User: The target is MsrA from Pseudomonadota, an enzyme that repairs oxidised methionine, and the binder is a nanobody.

Target: MTQQAIFAGGCFWCVEAVFNQIKGVEKATSGYINGTTENPTYKEVCTGETGHAEAVKVEFDATVISYEKLLDIFFSIHNPTQLNHQGEDVGTQYRTGIYYLNDEQEQLANKKIAELQPHFAEKIVTEVLPAQTFYPAEDYHQGYLLQNPQNSYCNLVATPKFLKAKVKFEEIWK

Starting nanobody: QVQLQESGGGLVQAGGSLRLSCAASGNTYSTYRMGWYRQAPGKEREFVAAIAYQGYTLYADSVKGRFTISRDNAKNTVYLQMNSLKPEDTAVYYCASGRGEYWGQGTQVTVSS

Predicted structure:
């Protein structure tokens, strides 16, 4: 039984790569969501004027992996206390967000935030909002981390996050 | 074929200033976030500063208050004003566009005591 979850945790290259390696995740797709424009391009999103966040849509088998486990993964791979940036990536498109598709996802997301807050010195600023239309990003963004192993940004920023996730979630890693 | 070109590096005494420039082609500059990184001998490349198209800036803690990043979107150019330089700032400085889709060749900054 395939379900969907949508997360924004900064640059979607790393987030996509991690989720695509998790047992029970059938596909993770990089895209844009919860802005004010339709059919945005990467260049348009980079202006900050579209309101869209970089996000990953996760298609998963709920009989294999729970939405709650997906939340654990999501919060482990980014800093949810950073506003208008994620690490070195500055701009509102890199904000932290959970875009829920039903009431259960909303309830579980808010519960997870409350459970995690004591572990962070600063307030978790992850927005929890109804998902709007998800717009897949351009094809060259899909699978970018693994296809571009020589990219210096990937090596400095994305690959460390990916390797940390691999160690932490080894039991459910493909 | 040069897509990002740094300039303005050199030798400067501690306490001095330098201004780095990074000229980009329109495709590599575009609406992208632009950033400066640096790499000292024997160390890994580290983040220095970044500026979003919309103007938000971010600085590494080690350079806050001393370095200022700016951009001129009409000239496809990003700048790094480096004041109160320290020997620890000695490195090759690299300009990058977006999330590292493009990197420059680097410019050497050497700060003597």
């Amino acid at each position: 039984m395939t379900q969907q979850a949508i997360f924004a945790g900064g640059c979607f290259w790393c987030v996509e790569a991690v989720f695509n390696q998790i047992k029970g995740v059938e596909k993770a797709t990089s895209g844009y969501i919860n802005g004010t424009t339709e059919n945005p391009t990467y260049k348009e999103v980079c202006t900050g004027e579209t309101g869209h966040a970089e996000a990953v849509k996760v298609e998963f088998d709920a009989t294999v992996i729970s939405y709650e486990k997906l939340l654990d993964i999501f919060f482990s791979i980014h800093n949810p206390t950073q506003l208008n940036h994620q690490g070195e990536d500055v701009g509102t498109q890199y904000r932290t967000g959970i875009y829920y598709l039903n009431d259960e996802q909303e309830q579980l997301a808010n519960k997870k935030i409350a459970e995690l807050q004591p572990h962070f010195a600063e307030k978790i600023v992850t927005e929890v909002l109804p998902a709007q239309t998800f717009y897949p990003a351009e094809d060259y963004h899909q699978g970018y981390l693994l296809q571009n192993p020589q990219n210096s940004y990937c090596n400095l920023v994305a690959t460390p996050k990916f390797l940390k996730a691999k160690v932490k979630f080894e039991e459910i890693w493909k | 074929q040069v897509q990002l070109q740094e300039s303005g590096g050199g030798l400067v005494q501690a306490g001095g200033s330098l201004r780095l420039s990074c000229a980009a082609s329109g495709n590599t500059y575009s609406t992208y976030r632009m950033g400066w990184y640096r790499q000292a001998p024997g160390k890994e490349r580290e983040f220095v500063a970044a500026i979003a198209y919309q103007g938000y800036t971010l600085y590494a803690d080690s350079v806050k208050g001393r370095f200022t990043i700016s951009r001129d979107n009409a000239k496809n150019t990003v700048y790094l004003q480096m004041n109160s330089l320290k020997p620890e700032d000695t490195a090759v400085y690299y300009c990058a566009s977006g999330r590292g889709e493009y990197w420059g060749q680097g410019t050497q900054v050497t700060v003597s005591s």

Where is the site?

Expert: It spans the target's Cys11, Trp13, Glu54 and Tyr153, the helical stretch from Tyr42 to Thr47, and the loop from Asn84 to Tyr94. Numbering is sequential along each chain, with no antibody scheme. All structures and binding effects here are computed, not measured.

User: The binder's Gly100, in CDR3, hydrogen-bonds through its backbone to the target's Asn151. Characterise the binding outcome of Gly100 to His.

Expert: Improved predicted binding, making this the current lead. His100 hydrogen-bonds to the target's Glu88, Ser152 and Tyr153 backbone, and rests against the last two. The ring probably fills space that glycine leaves empty.

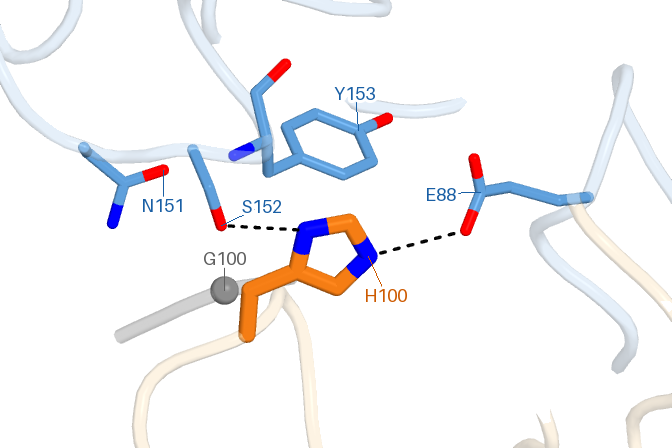
Gly100 to His beside Glu88, Asn151, Ser152 and Tyr153, with old side chains gray, new ones orange and target residues blue. Each close-up shows one of several predicted models, with close polar atoms joined by dashes; the discussion ignores those that don't recur across predictions.

User: In CDR2, Tyr56 touches the target's Thr92, and Leu58 its His85, Glu88 and Val90. Does swapping Tyr56 to Arg and Leu58 to Ile gain or lose affinity?

Expert: Neither; predicted affinity is about unchanged, so the lead stays. Arg56 lies against Asn84 and Val90, while Ile58 keeps His85 and Val90, apparently an even trade.

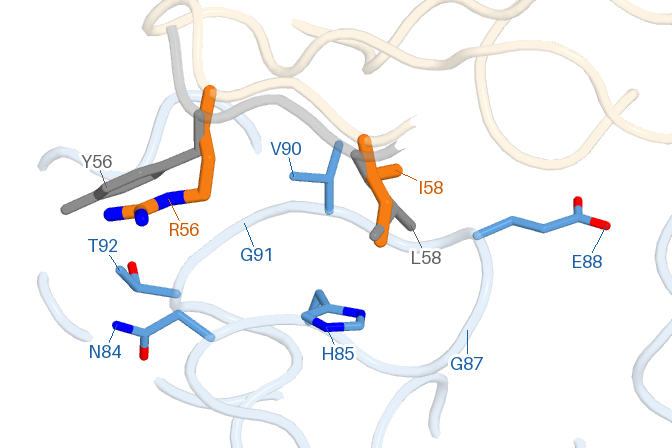
Tyr56 to Arg and Leu58 to Ile near the target's Asn84, His85, Val90 and Thr92.

User: Thr31, in CDR1, rests on the target's Thr47. Tighter or looser after Thr31 to Asn?

Expert: Neither, really, in the model, so it isn't kept. Asn31, also small and polar, makes the same contact.

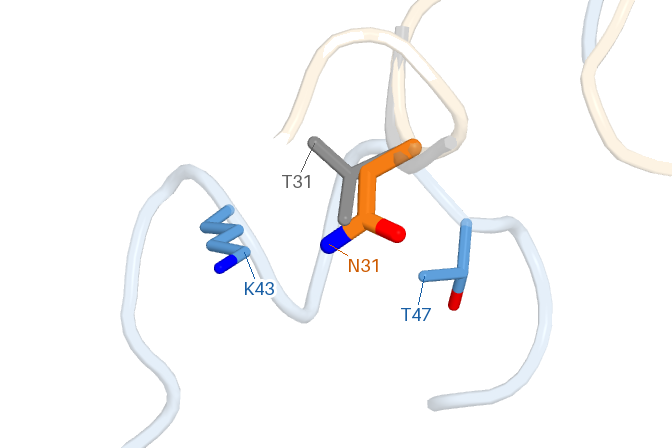
Thr31 to Asn beside the target's Lys43 and Thr47.

User: Tyr29, in CDR1, has no stable contact. Is binding lost with Tyr29 to Asp?

Expert: No, it's predicted to be preserved, and the lead stands. Asp29 forms a salt bridge with the target's Lys43, but the cost of shedding water may cancel that gain.

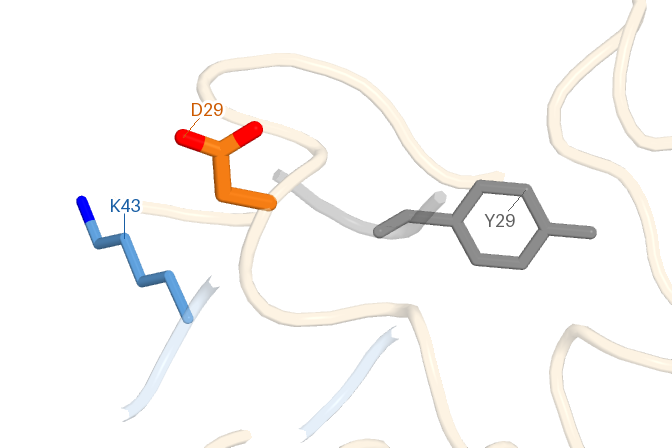
Tyr29 to Asp near the target's Lys43, with the old binder overlaid on the new pose.

User: Ala50, in CDR2, just grazes the target's Glu88 and Val90. Ala50 to Leu: keep or toss?

Expert: Toss; predicted binding worsens sharply. The model finds no reliable arrangement for the complex, perhaps because leucine needs more room than exists here.

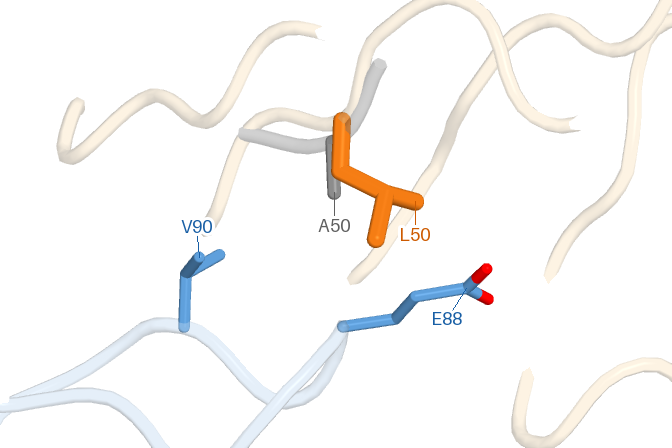
Ala50 to Leu near the target's Glu88 and Val90.

User: Thr31 still touches the target's Thr47. Arg99, in CDR3, contacts its Cys11, Trp13 and Tyr153, salt-bridges to Glu54 and hydrogen-bonds to Tyr94. Characterise Thr31 to Leu with Arg99 to Trp.

Expert: Impaired predicted binding, so both are dropped. Leu31 makes no lasting contact. Trp99 sits against Trp13, Tyr42 and Tyr153 but lacks the bonds to Glu54 and Tyr94. That loss is a plausible cause, though either swap could contribute.

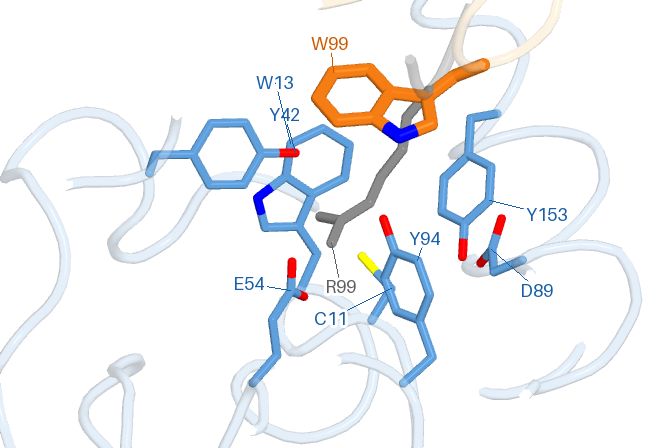
Arg99 to Trp among the target's Trp13, Tyr42, Glu54, Tyr94 and Tyr153.

User: Back to Ala50, at the edge of the target's Glu88 and Val90. Does Ala50 to Trp gain or lose affinity?

Expert: It loses a great deal of predicted affinity and is discarded. As with leucine, no dependable pose emerges, suggesting that bulk doesn't fit.

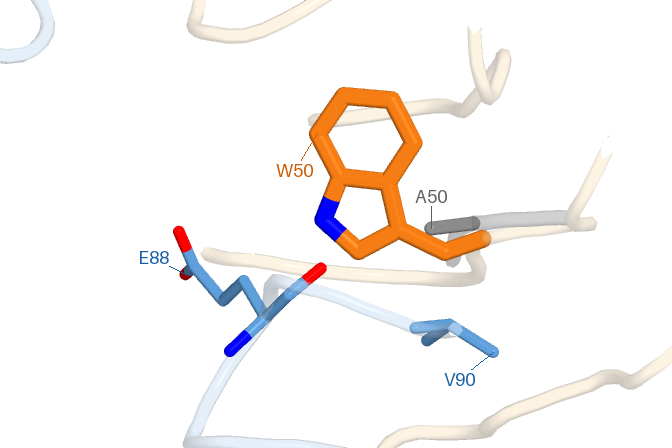
Ala50 to Trp near the target's Glu88 and Val90.

User: Tyr32, in CDR1, leans on the target's Tyr42 and Cys46, while Gly98, in CDR3, has no regular partner. Tighter or looser after Tyr32 to Asp and Gly98 to Pro?

Expert: Tighter, by prediction, and this mutant becomes the current lead. Asp32 hydrogen-bonds to Tyr42, and Pro98 skims the target's Tyr153. The binder's Gln54 also gains hydrogen bonds to the target's Thr92 and Gln93. Proline may steady CDR3, but the credit can't be divided.

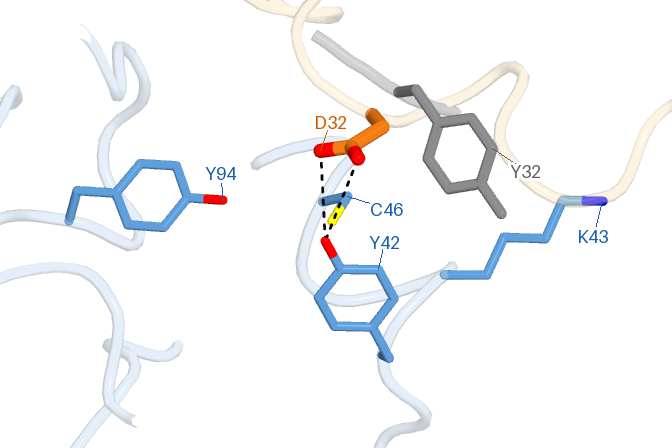
Tyr32 to Asp beside the target's Tyr42, Lys43, Cys46 and Tyr94.

User: Arg33, in CDR1, salt-bridges to the target's Asp89 and hydrogen-bonds to its Glu88 backbone. Gln54, in CDR2, touches Thr47 besides bonding to Thr92 and Gln93. Is binding lost with Arg33 to Asp and Gln54 to Asp?

Expert: Yes, predicted binding declines steeply, and neither is kept. No trustworthy pose remains. Added negative charge may be repelled by the loop carrying Glu88 and Asp89, although the two swaps can't be separated.

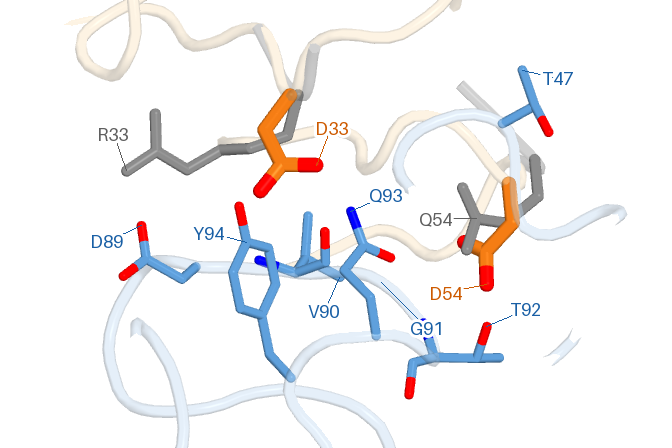
Arg33 to Asp and Gln54 to Asp on the earlier pose, near the target's Thr47, Asp89, Thr92 and Gln93.

User: Thr31 now touches the target's Lys43, Cys46 and Thr47, and hydrogen-bonds to the Lys43 backbone. Thr31 to Asn on this lead: keep or toss?

Expert: Keep; predicted binding improves, giving a new lead. Asn31 retains only the Lys43 interactions, while the binder's framework Tyr37 regains packing against the target's Glu88. These contacts don't clearly explain the gain. The swap was neutral earlier, so its value seems to depend on its neighbours.

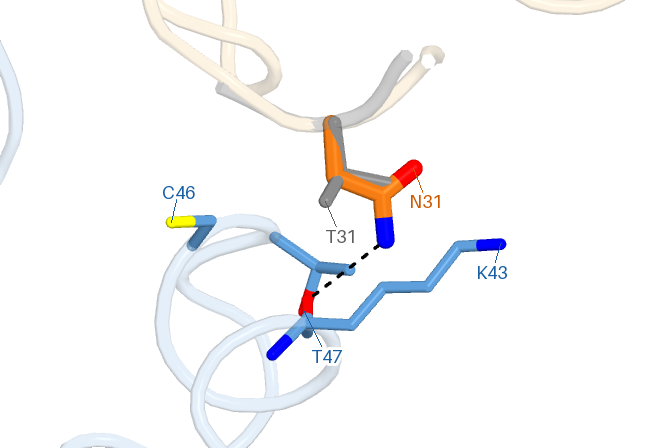
Thr31 to Asn beside the target's Lys43, Cys46 and Thr47.

User: In CDR2, Tyr53 lies against the target's Thr47, and Leu58 against its His85 and Val90. Characterise Tyr53 to Leu with Leu58 to Pro.

Expert: Severely impaired predicted binding, so the lead is unchanged. The model cannot place this mutant with confidence. Proline may distort the backbone where isoleucine was tolerated, but losing the Tyr53 ring could matter too.

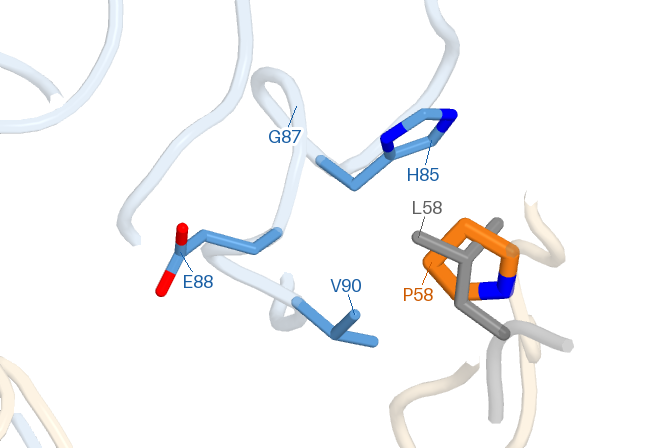
Leu58 to Pro near the target's His85, Glu88 and Val90.

User: Arg99 now contacts the target's Cys11, Trp13, Tyr42 and Tyr153, hydrogen-bonds to Tyr42 and Tyr94, and pairs with Glu54. Does Arg99 to Gly gain or lose affinity?

Expert: It loses predicted affinity heavily, so arginine stays. Gly99 only brushes the target's Asn151 and Tyr153. Together with the tryptophan mutant, this suggests the pocket wants both a long side chain and a positive charge.

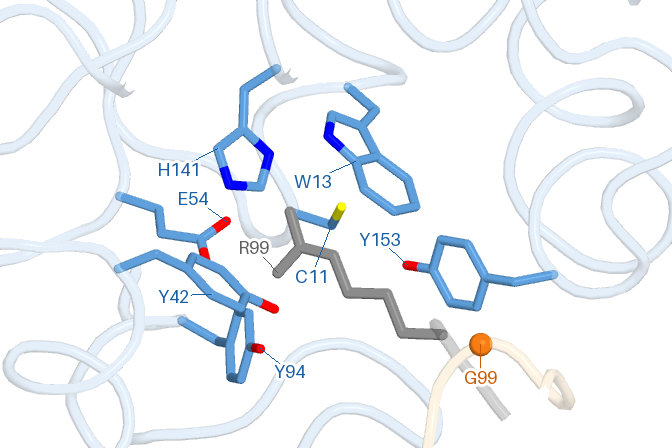
Arg99 to Gly among the target's Cys11, Trp13, Tyr42, Glu54, Tyr94 and Tyr153.

User: Pro98 has only glancing contact with the target's Tyr153. Tighter or looser after Pro98 to Tyr?

Expert: Much looser, as modelled, so proline remains. Tyr98 presses against the target's Tyr42, Asp89 and Tyr94 and hydrogen-bonds to Tyr94, but the binder's Arg99 loses its hydrogen bonds to both tyrosines. The new ring seems to compete with a more valuable neighbour.

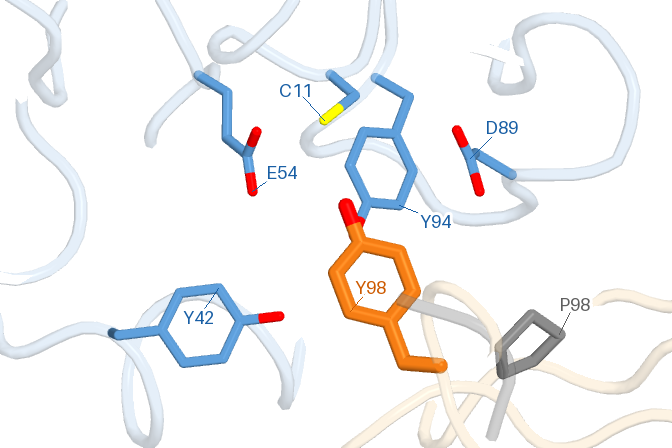
Pro98 to Tyr near the target's Tyr42, Asp89 and Tyr94, with the old binder overlaid on the new pose.

User: Tyr29 still has no firm contact, while Arg33 keeps its bonds to the target's Asp89 and Glu88 backbone. Is binding lost with Tyr29 to Asp and Arg33 to Ser?

Expert: No, it's predicted to be gained, and this becomes the current lead. Asp29 hardly reaches the target's Lys43, and Ser33 rests on its Val90. The binder's Asp32 trades its bond to the target's Tyr42 for one to Gln93, and meets Tyr94. A smaller residue at 33 may let CDR1 settle differently, though neither swap is isolated on this lead. The Arg33 salt bridge is evidently dispensable here.

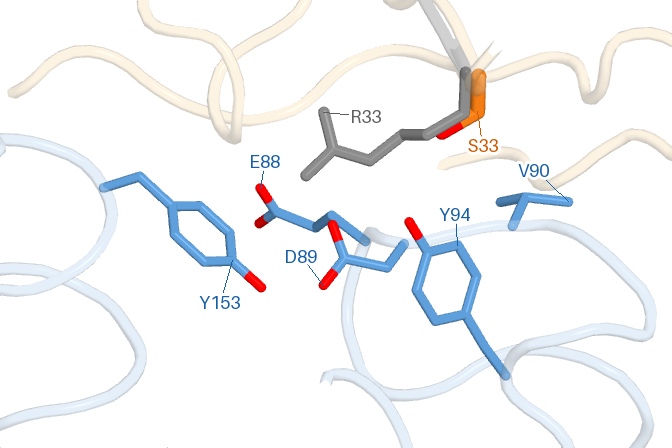
Arg33 to Ser near the target's Glu88, Asp89, Val90 and Tyr94.

User: His100 now lies against the target's Tyr42. His100 to Gly: keep or toss?

Expert: Toss; predicted binding worsens. Gly100 holds no contact, and the binder's Ser30 and Asp32 slip off the target's Cys46. Histidine's partners have changed, yet it again beats glycine, probably by filling space and supporting the pose.

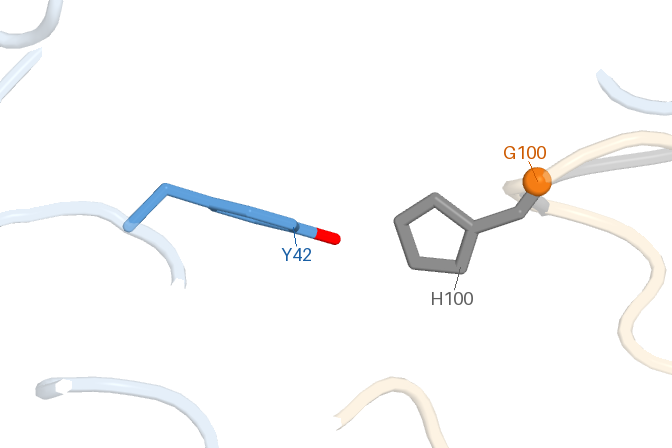
His100 to Gly beside the target's Tyr42.

User: In CDR2, Ala52 sits on the target's Val90, which Thr57 only grazes. Characterise Ala52 to Ile with Thr57 to Met.

Expert: Greatly impaired predicted binding, so both are rejected. No convincing pose is found. Isoleucine may crowd Val90, but methionine's part is unresolved.

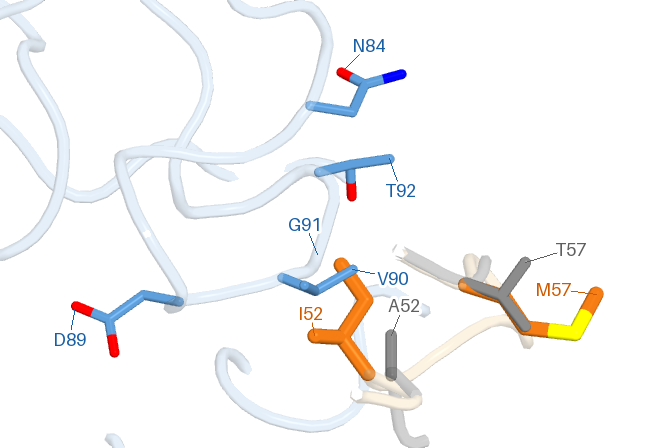
Ala52 to Ile and Thr57 to Met on the earlier pose, near the target's Asp89, Val90 and Thr92.

User: Which design is best overall?

Expert: The current lead, carrying Asp29, Asn31, Asp32, Ser33, Pro98 and His100. Its modelled interface is confident, and its predicted binding is far better than the start's.

Final nanobody: QVQLQESGGGLVQAGGSLRLSCAASGNTDSNDSMGWYRQAPGKEREFVAAIAYQGYTLYADSVKGRFTISRDNAKNTVYLQMNSLKPEDTAVYYCASPRHEYWGQGTQVTVSS

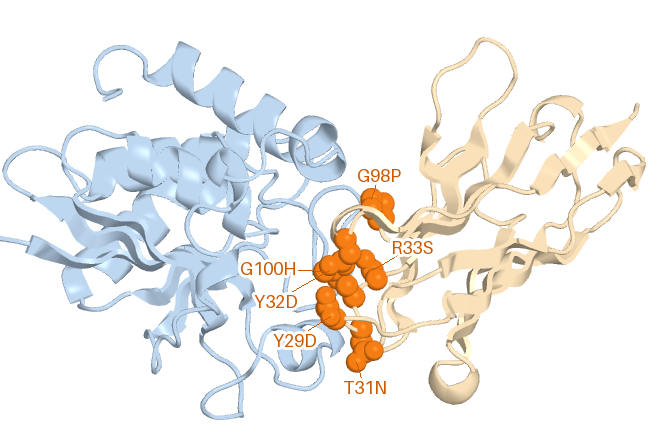
The final complex, with the target pale blue, the binder pale orange and the changed side chains as orange spheres.

User: What does this target want from a binder?

Expert: The predictions favor an arginine at binder position 99, reaching the target's Glu54 among Trp13, Tyr42, Tyr94 and Tyr153. Beside it, they prefer histidine to glycine at 100, and compact proline to tyrosine at 98. The binder's Glu101 adds hydrogen bonds to the target's Asn151 and Ser152.

In CDR1, the favored set is small and polar: Ser30, Asn31, Asp32 and Ser33, facing the target's Cys46, Thr47, Val90, Gln93 and Tyr94. The binder's Tyr37 and Phe47 cover the target's Glu88, its Tyr53 meets Thr47, and its Ala52 and Leu58 give hydrophobic contact with Val90.

The predictions argue against bulk at binder position 50, and against removing or crowding Arg99. Less certainly, since these come from paired swaps, they also disfavor enlarging 52 and 57, proline at 58 with leucine at 53, and aspartate at both 33 and 54.